User: What surface does this nanobody cover on its target, a bacterial STAS domain protein?

Target: MKPIFECDGEVCHISGATTFSYLDGLSKDLLTHAGKQQDMKIDLKQVSDCDSAFVALLMACLQIKKKQNQTLSLFGCPKKVLEMIDVYGLAESGIQIG

Starting nanobody: QVQLQESGGGLVQAGGSLRLSCVASGRSISTDLMVWFRQAPGKERKFVAAILDDFILYAESVKGRFTISRDNAKNTVHLQMNSLKPEDTAVYYCHSLDLETGRHYWGKGTQVTVSS

The predicted pose of the binder on its target:
């Protein structure tokens, strides 16, 4: 299932499967957005599946935002995403879970 | 042609140490997000450690035992693995994310086996 990344004002939405097979396009879109001079807000409510590569991508986005003195906030995280964030130690790295 | 080549795996007794290396060719990885993943038999590939500039992150299960580092002069990333446990047995994969293009690159993996 190919993931879709769409922004509606300040909040962007990811839907679909964020697994290894589909990450290149999503990664380009997310990294391009992270480069903007604004806080990054991502709604994950519609993410149907994910793996550890997606969490690594979120780490890259977080580091970009930290260098810009801006924030990365995640909303509507599915249980699997929350568990990965916790297991990978990313929760202590400044990512905001709303 | 971008390639990542892992080395340094092998068989070691519990409590021992191994040092993994990942050498990149075809492009510089100095500004990439570099990640080590591992995959135990019958399990999903899981995050181990990542490095981007001075930002370093470890999975909780390896924190304090593993150290990721980067040698930009040799276009290489290392994973120093100390106090190894049988649970660390897996194929370890080097992964690179090009932050400019969003492209992901994977090595073919190196086997680490920790005997009790």
């Amino acid at each position: 299932m190919k993931p879709i990344f769409e922004c509606d004002g300040e909040v962007c939405h990811i839907s679909g499967a964020t697994t290894f097979s589909y990450l290149d396009g999503l990664s380009k879109d997310l990294l391009t957005h992270a480069g903007k001079q604004q806080d990054m807000k991502i709604d994950l409510k519609q993410v149907s599946d994910c793996d550890s590569a997606f969490v690594a991508l979120l780490m890259a986005c977080l580091q970009i935002k930290k260098k810009q003195n801006q924030t990365l906030s995640l909303f509507g995280c599915p249980k699997k995403v929350l568990e990965m964030i916790d297991v990978y130690g990313l929760a202590e790295s400044g990512i905001q879970i709303g | 042609q971008v390639q990542l080549q892992e080395s340094g795996g092998g068989l070691v007794q519990a409590g021992g140490s191994l040092r993994l290396s990942c050498v990149a060719s075809g492009r510089s990885i100095s500004t990439d997000l570099m990640v080590w993943f591992r995959q135990a038999p019958g399990k999903e590939r899981k995050f181990v450690a990542a490095i981007l500039d001075d930002f370093i992150l470890y999975a909780e299960s390896v924190k304090g035992r593993f150290t990721i580092s980067r040698d930009n002069a040799k276009n290489t990333v290392h994973l120093q693995m100390n106090s190894l446990k049988p649970e660390d047995t897996a194929v370890y994969y080097c992964h690179s994310l090009d932050l400019e293009t969003g492209r992901h690159y994977w090595g073919k993996g190196t086997q680490v086996t920790v005997s009790s």

Reply: It covers a mostly helical face, with the target's A56, M59 and Q63 in the middle. The target's F20 to L31 form one flank, and V87 to S93 the other. Numbering runs sequentially along each chain, not by an antibody scheme. All structures and effects here come from modelling, and none has been checked by experiment.

User: The first round is L57->M in the binder's CDR2, where leucine rests on the target's M59, G89 and L90. What happens?

Reply: It is predicted to be harmless, with no real gain, so the starting design remains the incumbent. Methionine keeps the target's M59 and L90 but leaves G89. Its similar size and greasiness probably suffice here.

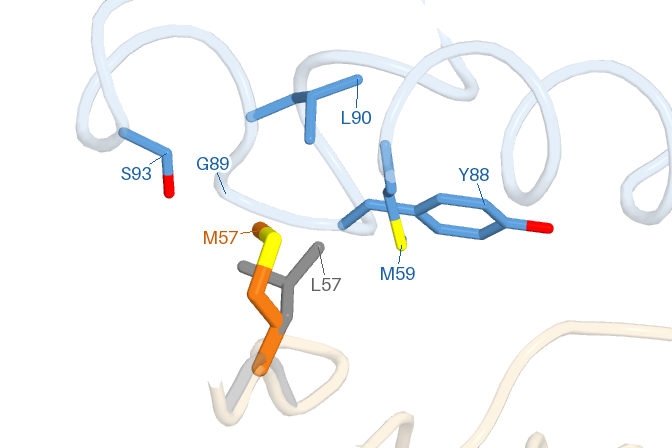
L57->M near the target's M59, G89 and L90, with the old side chain gray, the new one orange and target residues blue. Throughout, dashed lines are the polar contacts of just the one model drawn; the text counts only contacts that most of the models share.

User: What about F55->S + E100->W? In CDR2, F55 lies against the target's M59, Q63 and S93, while E100 in CDR3 grazes its K28.

Reply: The pair is predicted to bind more weakly. Serine hydrogen-bonds to the target's Q63 but gives up M59 and S93, and tryptophan finds no lasting partner. Lost hydrophobic cover is a plausible cause, though the two effects cannot be separated.

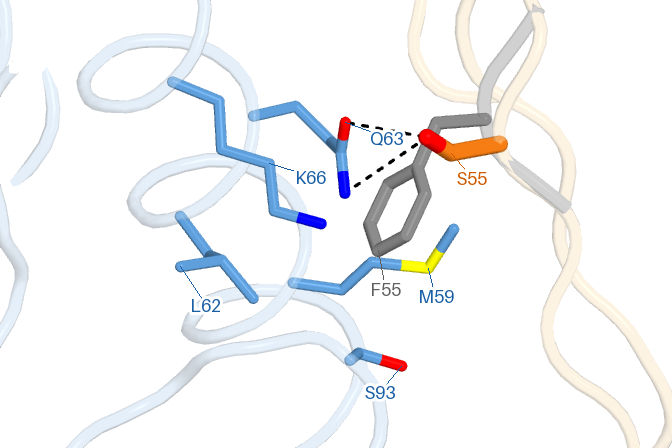
F55->S beside the target's M59, Q63 and S93.

User: And L52->V, at a CDR2 leucine that touches the target's Q63?

Reply: Predicted affinity is lower. Valine keeps Q63 and adds the target's M59, but the binder's F37 and R45 lose their hold on the target's S52. The cost may lie in that wider rearrangement.

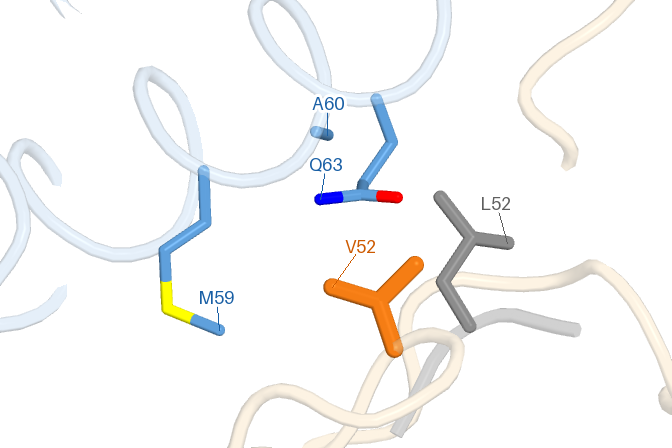
L52->V near the target's M59, A60 and Q63.

User: In CDR3, L97 leans on the target's L31. How does L97->M fare?

Reply: The calculation favors it, and it becomes the incumbent. Methionine meets the target's A56 instead, while the binder's F47 gains contact with the target's V55 and a backbone hydrogen bond to its S52. A flexible, unbranched chain may seat the binder better against the central helix.

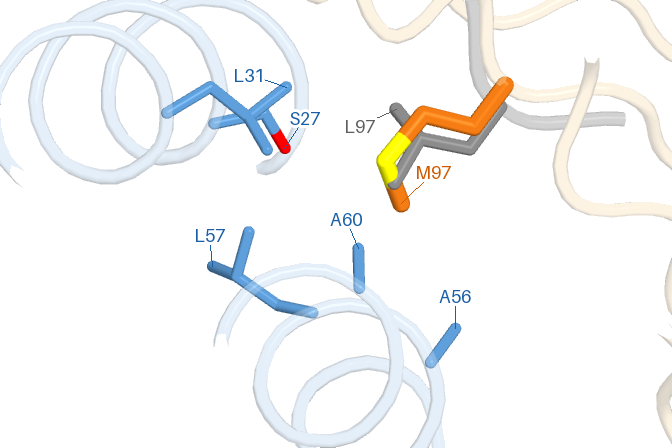
L97->M with the target's L31, A56 and A60.

User: Next is F55->S + G102->N. F55 now touches the target's M59, L62, Q63 and S93, and G102 in CDR3 skims its D24, S27, K28 and L31.

Reply: This is predicted to be very harmful. No reliable binding arrangement emerges, so there are no new contacts to interpret. Both pairs containing S55 lose ground, which casts suspicion on serine without isolating it.

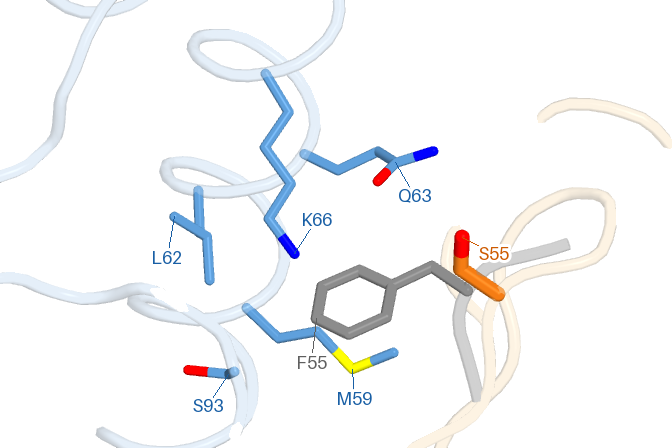
F55->S near the target's M59, L62 and Q63, with the variant laid onto the earlier design's pose.

User: What does L57->M do with M97 in place? The leucine still contacts the target's M59, G89 and L90.

Reply: Now predicted affinity is much lower. Methionine trades the target's G89 for S93, and the binder's F37 loses the target's F20 and A53. A substitution tolerated earlier seems to unsettle this background's framework packing.

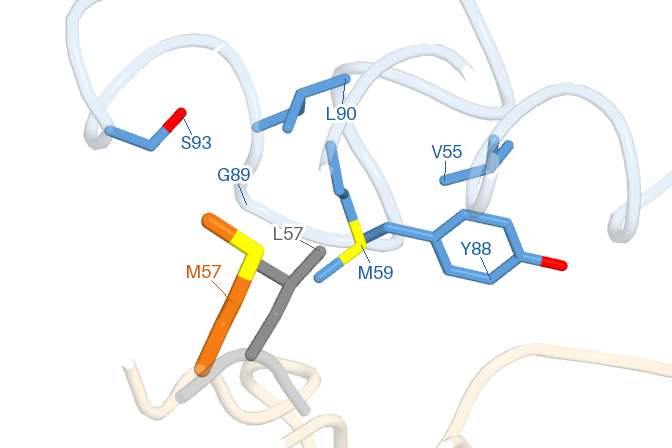
L57->M among the target's M59, G89, L90 and S93.

User: Consider A50->F + F55->Y, both in CDR2. A50 touches the target's M59, and F55 its M59, L62, Q63 and S93.

Reply: The calculation disfavors the pair. Both new rings contact the target's M59, but tyrosine loses L62 and S93, and the binder's L33 leaves M59. The added bulk may crowd this patch, though neither substitution can be blamed individually.

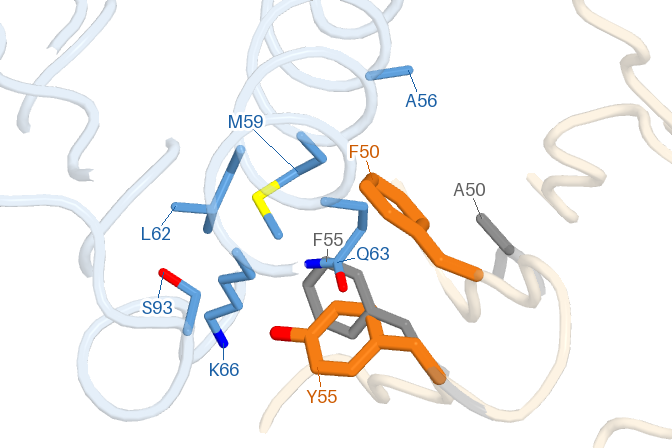
A50->F + F55->Y around the target's M59, L62 and Q63.

User: How about D53->K + L99->Y? D53 in CDR2 forms a salt bridge with the target's K67, and L99 in CDR3 touches its L31.

Reply: The variant is predicted to bind far more weakly, and the model cannot place it convincingly. Lysine would turn an attraction to the target's K67 into repulsion, and tyrosine may be too large. Either could be responsible.

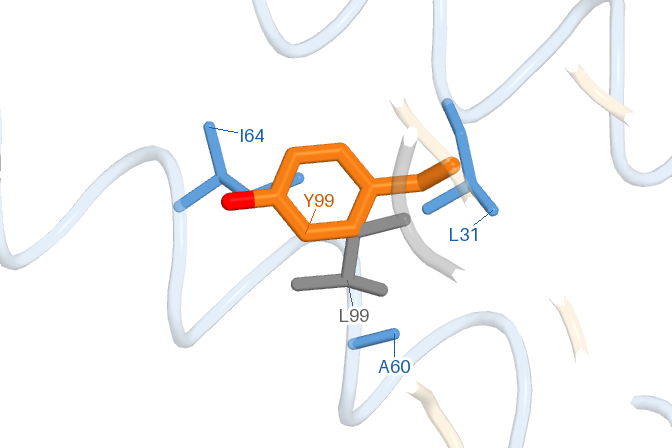
L99->Y near the target's L31, A60 and I64.

User: Take G102->A alone, at the glycine that brushes the target's D24, S27, K28 and L31.

Reply: It is strongly disfavored by the calculation. Alanine touches the target's K28, but the binder's F47 loses the target's V55, and its K63 loses a salt bridge to the target's E92. In this background, even a methyl group may disturb distant contacts.

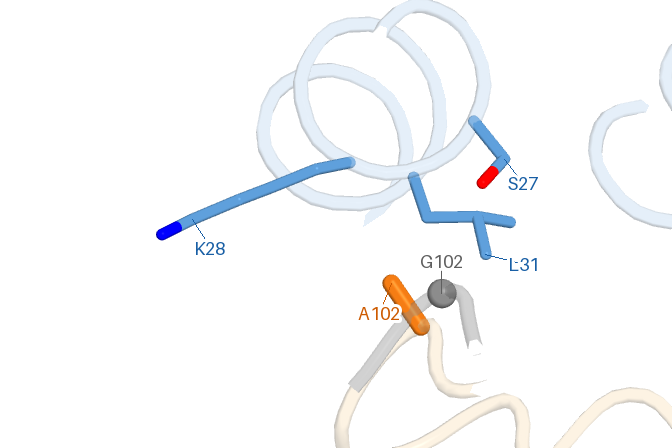
G102->A beside the target's S27, K28 and L31.

User: What if L57->V shortens the side chain lying on the target's M59, G89 and L90?

Reply: Predicted affinity drops sharply. Valine retains the target's M59 and L90 but misses G89, while the binder's F47, F55 and A59 lose the target's V55, L62 and Y88, respectively. Leucine's shape probably supports the packing around it.

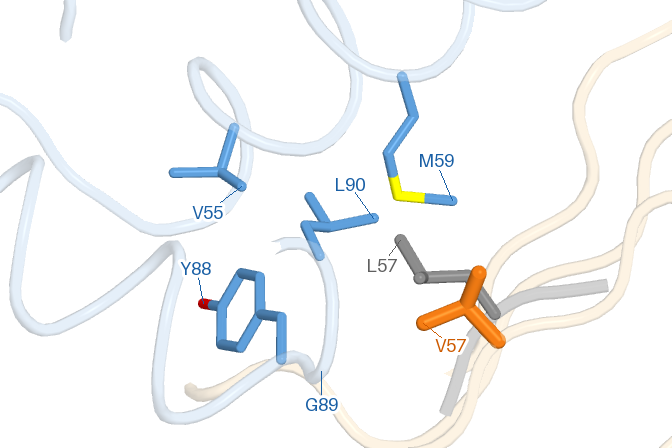
L57->V with the target's M59, G89 and L90.

User: And L57->D, replacing that same leucine with a charged residue?

Reply: That is predicted to be harmful. Aspartate keeps only the target's M59, and a carboxylate is probably ill suited to these nonpolar surroundings. The contacts do not explain why it costs less than valine.

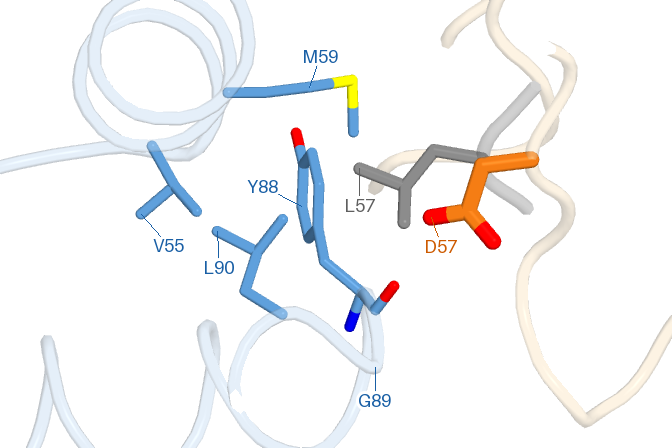
L57->D near the target's M59, G89 and L90.

User: This round combines L52->V + F55->M. L52 touches the target's Q63, and F55 its M59, L62, Q63 and S93.

Reply: The pair is predicted to bind more tightly and becomes the incumbent. Valine keeps the target's Q63, and methionine holds M59, L62 and Q63. The binder's M97 and L99 now reach the target's A60, and G102 forms a backbone hydrogen bond to its S27. Slimmer CDR2 side chains may let CDR3 settle closer. Valine alone was disfavored on an earlier background, but methionine is never tried alone, so the credit belongs to the pair.

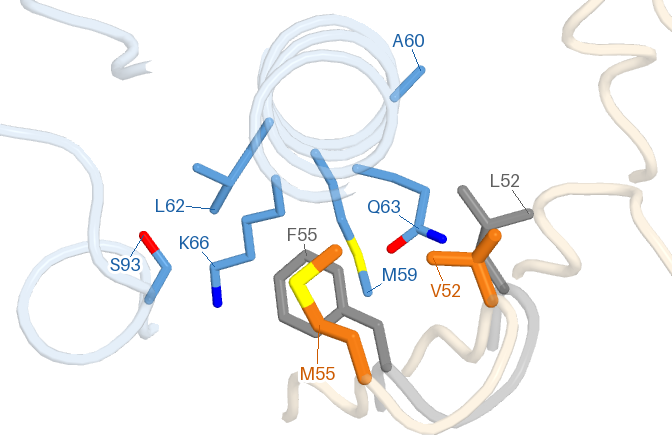
L52->V + F55->M against the target's M59, L62 and Q63.

User: With that pair installed, what comes of L57->M? Leucine again sits on the target's M59, G89 and L90.

Reply: Much weaker binding is predicted. Methionine leaves the target's G89 and L90, contacting its V55, A56, M59 and Y88, and the binder's R45 loses its backbone hydrogen bond to the target's S52. The flexible chain seems to find a different niche at the expense of the surrounding fit.

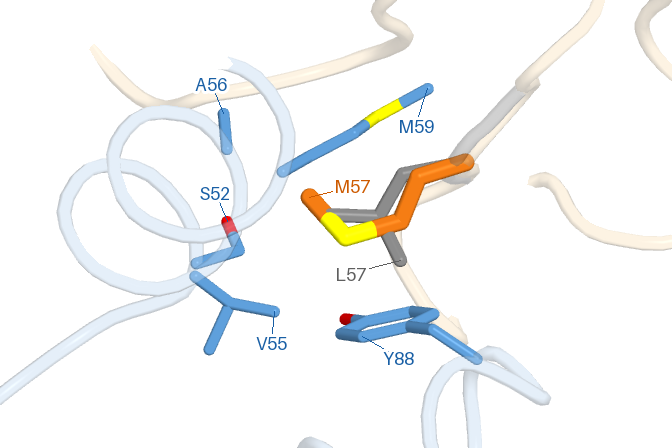
L57->M near the target's V55, A56, M59 and Y88, with the old binder laid onto the new pose.

User: And G102->A, now that the glycine's backbone hydrogen-bonds to the target's S27?

Reply: This time predicted affinity is higher, making it the incumbent. Alanine preserves the bond and packs against the target's S27 and K28, with no notable losses elsewhere. The loop presumably now sits where a methyl group fits, so the same substitution has the opposite effect.

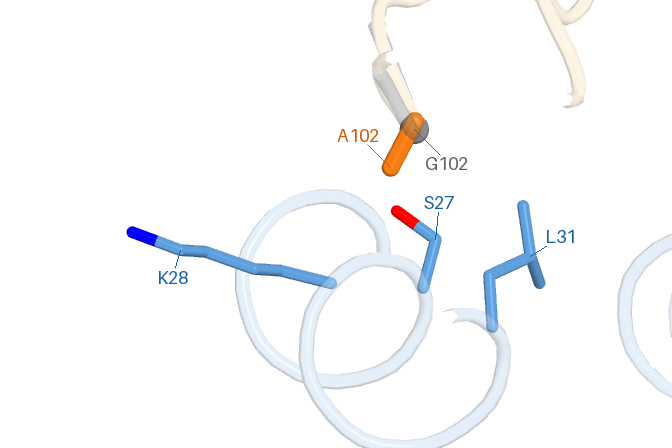
G102->A against the target's S27 and K28.

User: What about D98->V + H104->Q in CDR3? D98 hardly reaches the target's L31, while H104 lies on its L23, D24 and S27 and hydrogen-bonds to S27.

Reply: Together they are predicted to be very harmful. Valine stays marginal, glutamine makes only a hydrogen bond to the target's D24, and the binder shifts, with its R45 leaving the target's F20. Losing histidine's ring is a likely cause, but valine could also alter the loop.

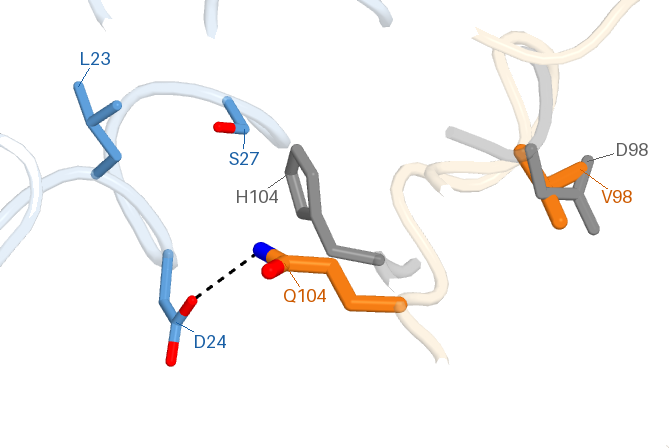
D98->V + H104->Q near the target's L23, D24 and S27.

User: How does A102->Y do? Alanine touches the target's S27 and K28, with a backbone hydrogen bond to S27.

Reply: It is predicted to bind more weakly. Tyrosine reaches the target's K28, L31 and T32 and hydrogen-bonds to the backbone of L31, but lets go of S27. A close fit at S27 appears to matter more than wider reach.

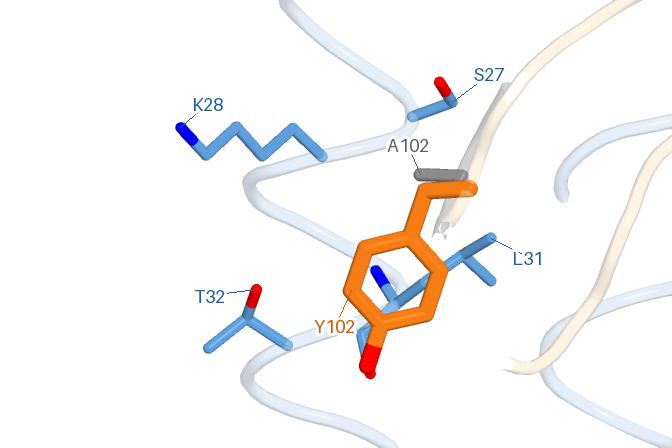
A102->Y among the target's S27, K28, L31 and T32.

User: The binder's A59, in CDR2, rests on the target's Y88. What does A59->P do?

Reply: Predicted affinity is essentially unchanged, and the incumbent stays. Proline also rests on Y88. The binder's F47 gains contacts while its K63 loses the salt bridge to the target's E92, so gains and losses may cancel.

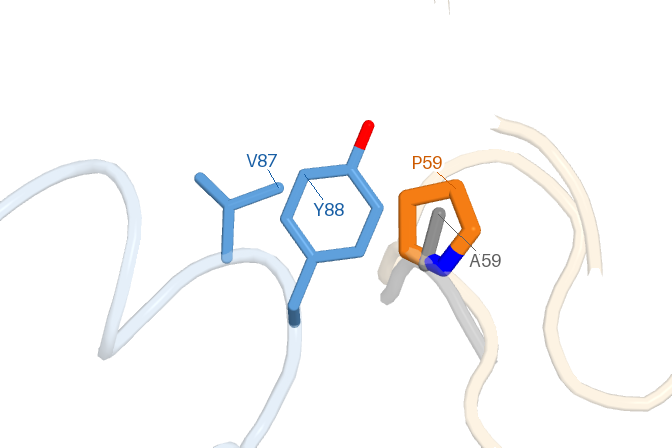
A59->P beside the target's V87 and Y88.

User: And M55->V, where methionine spans the target's M59, L62 and Q63?

Reply: The calculation strongly disfavors it. Valine touches the target's M59 and K66 but loses L62 and Q63, and the binder's A102 loses its hydrogen bond to the target's S27. A short, branched side chain probably cannot cover this stretch of helix.

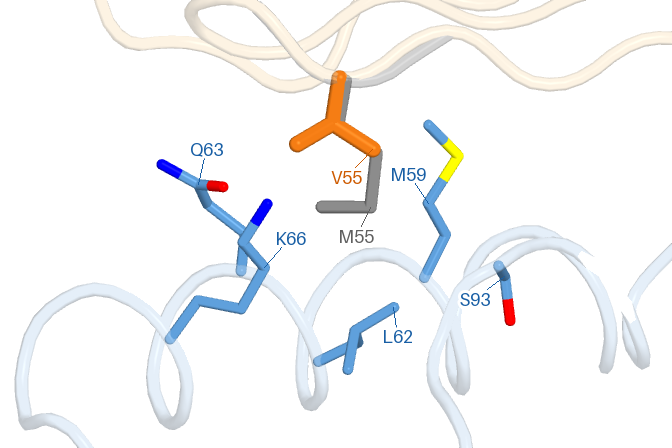
M55->V near the target's M59, L62, Q63 and K66.

User: Which design comes out best overall, and what does this target want from a binder?

Reply: The best carries L52->V + F55->M + L97->M + G102->A and is predicted to bind far more tightly than the start, with a confidently modelled interface.

Its sequence: QVQLQESGGGLVQAGGSLRLSCVASGRSISTDLMVWFRQAPGKERKFVAAIVDDMILYAESVKGRFTISRDNAKNTVHLQMNSLKPEDTAVYYCHSMDLETARHYWGKGTQVTVSS

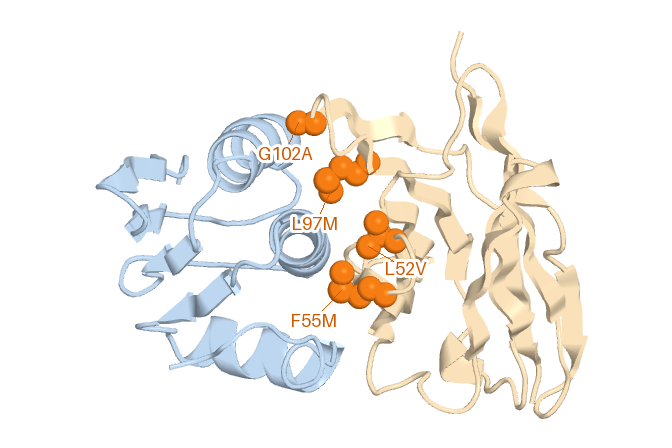
The whole final complex, with the target pale blue, the binder pale orange and side chains that differ from the start as orange spheres.

The predictions favor medium-sized hydrophobic side chains over the target's central helix, from A56 to Q63. On the binder, that means methionine at 55 paired with valine at 52, methionine at 97, and leucine at 57 to reach the target's G89 and L90. Facing the target's S27, they favor keeping the binder's H104 and placing alanine at 102, though alanine helps only after the changes at 52 and 55.

The binder's framework also carries the modelled interface, although no round varies it. F37, R45 and W106 cover the target's F20, F47 meets its V55 and Y88, and E60 and K63 engage its V87 and E92.

The predictions argue against replacing the binder's L57, shortening 55 to valine or enlarging 102 to tyrosine. Serine at 55, aromatics at 50 or 99, lysine at 53 and glutamine at 104 are also suspect, though each appears only in a disfavored pair. Above all, they favor preserving the fit across the whole face, since new contacts in one spot often come with losses in another.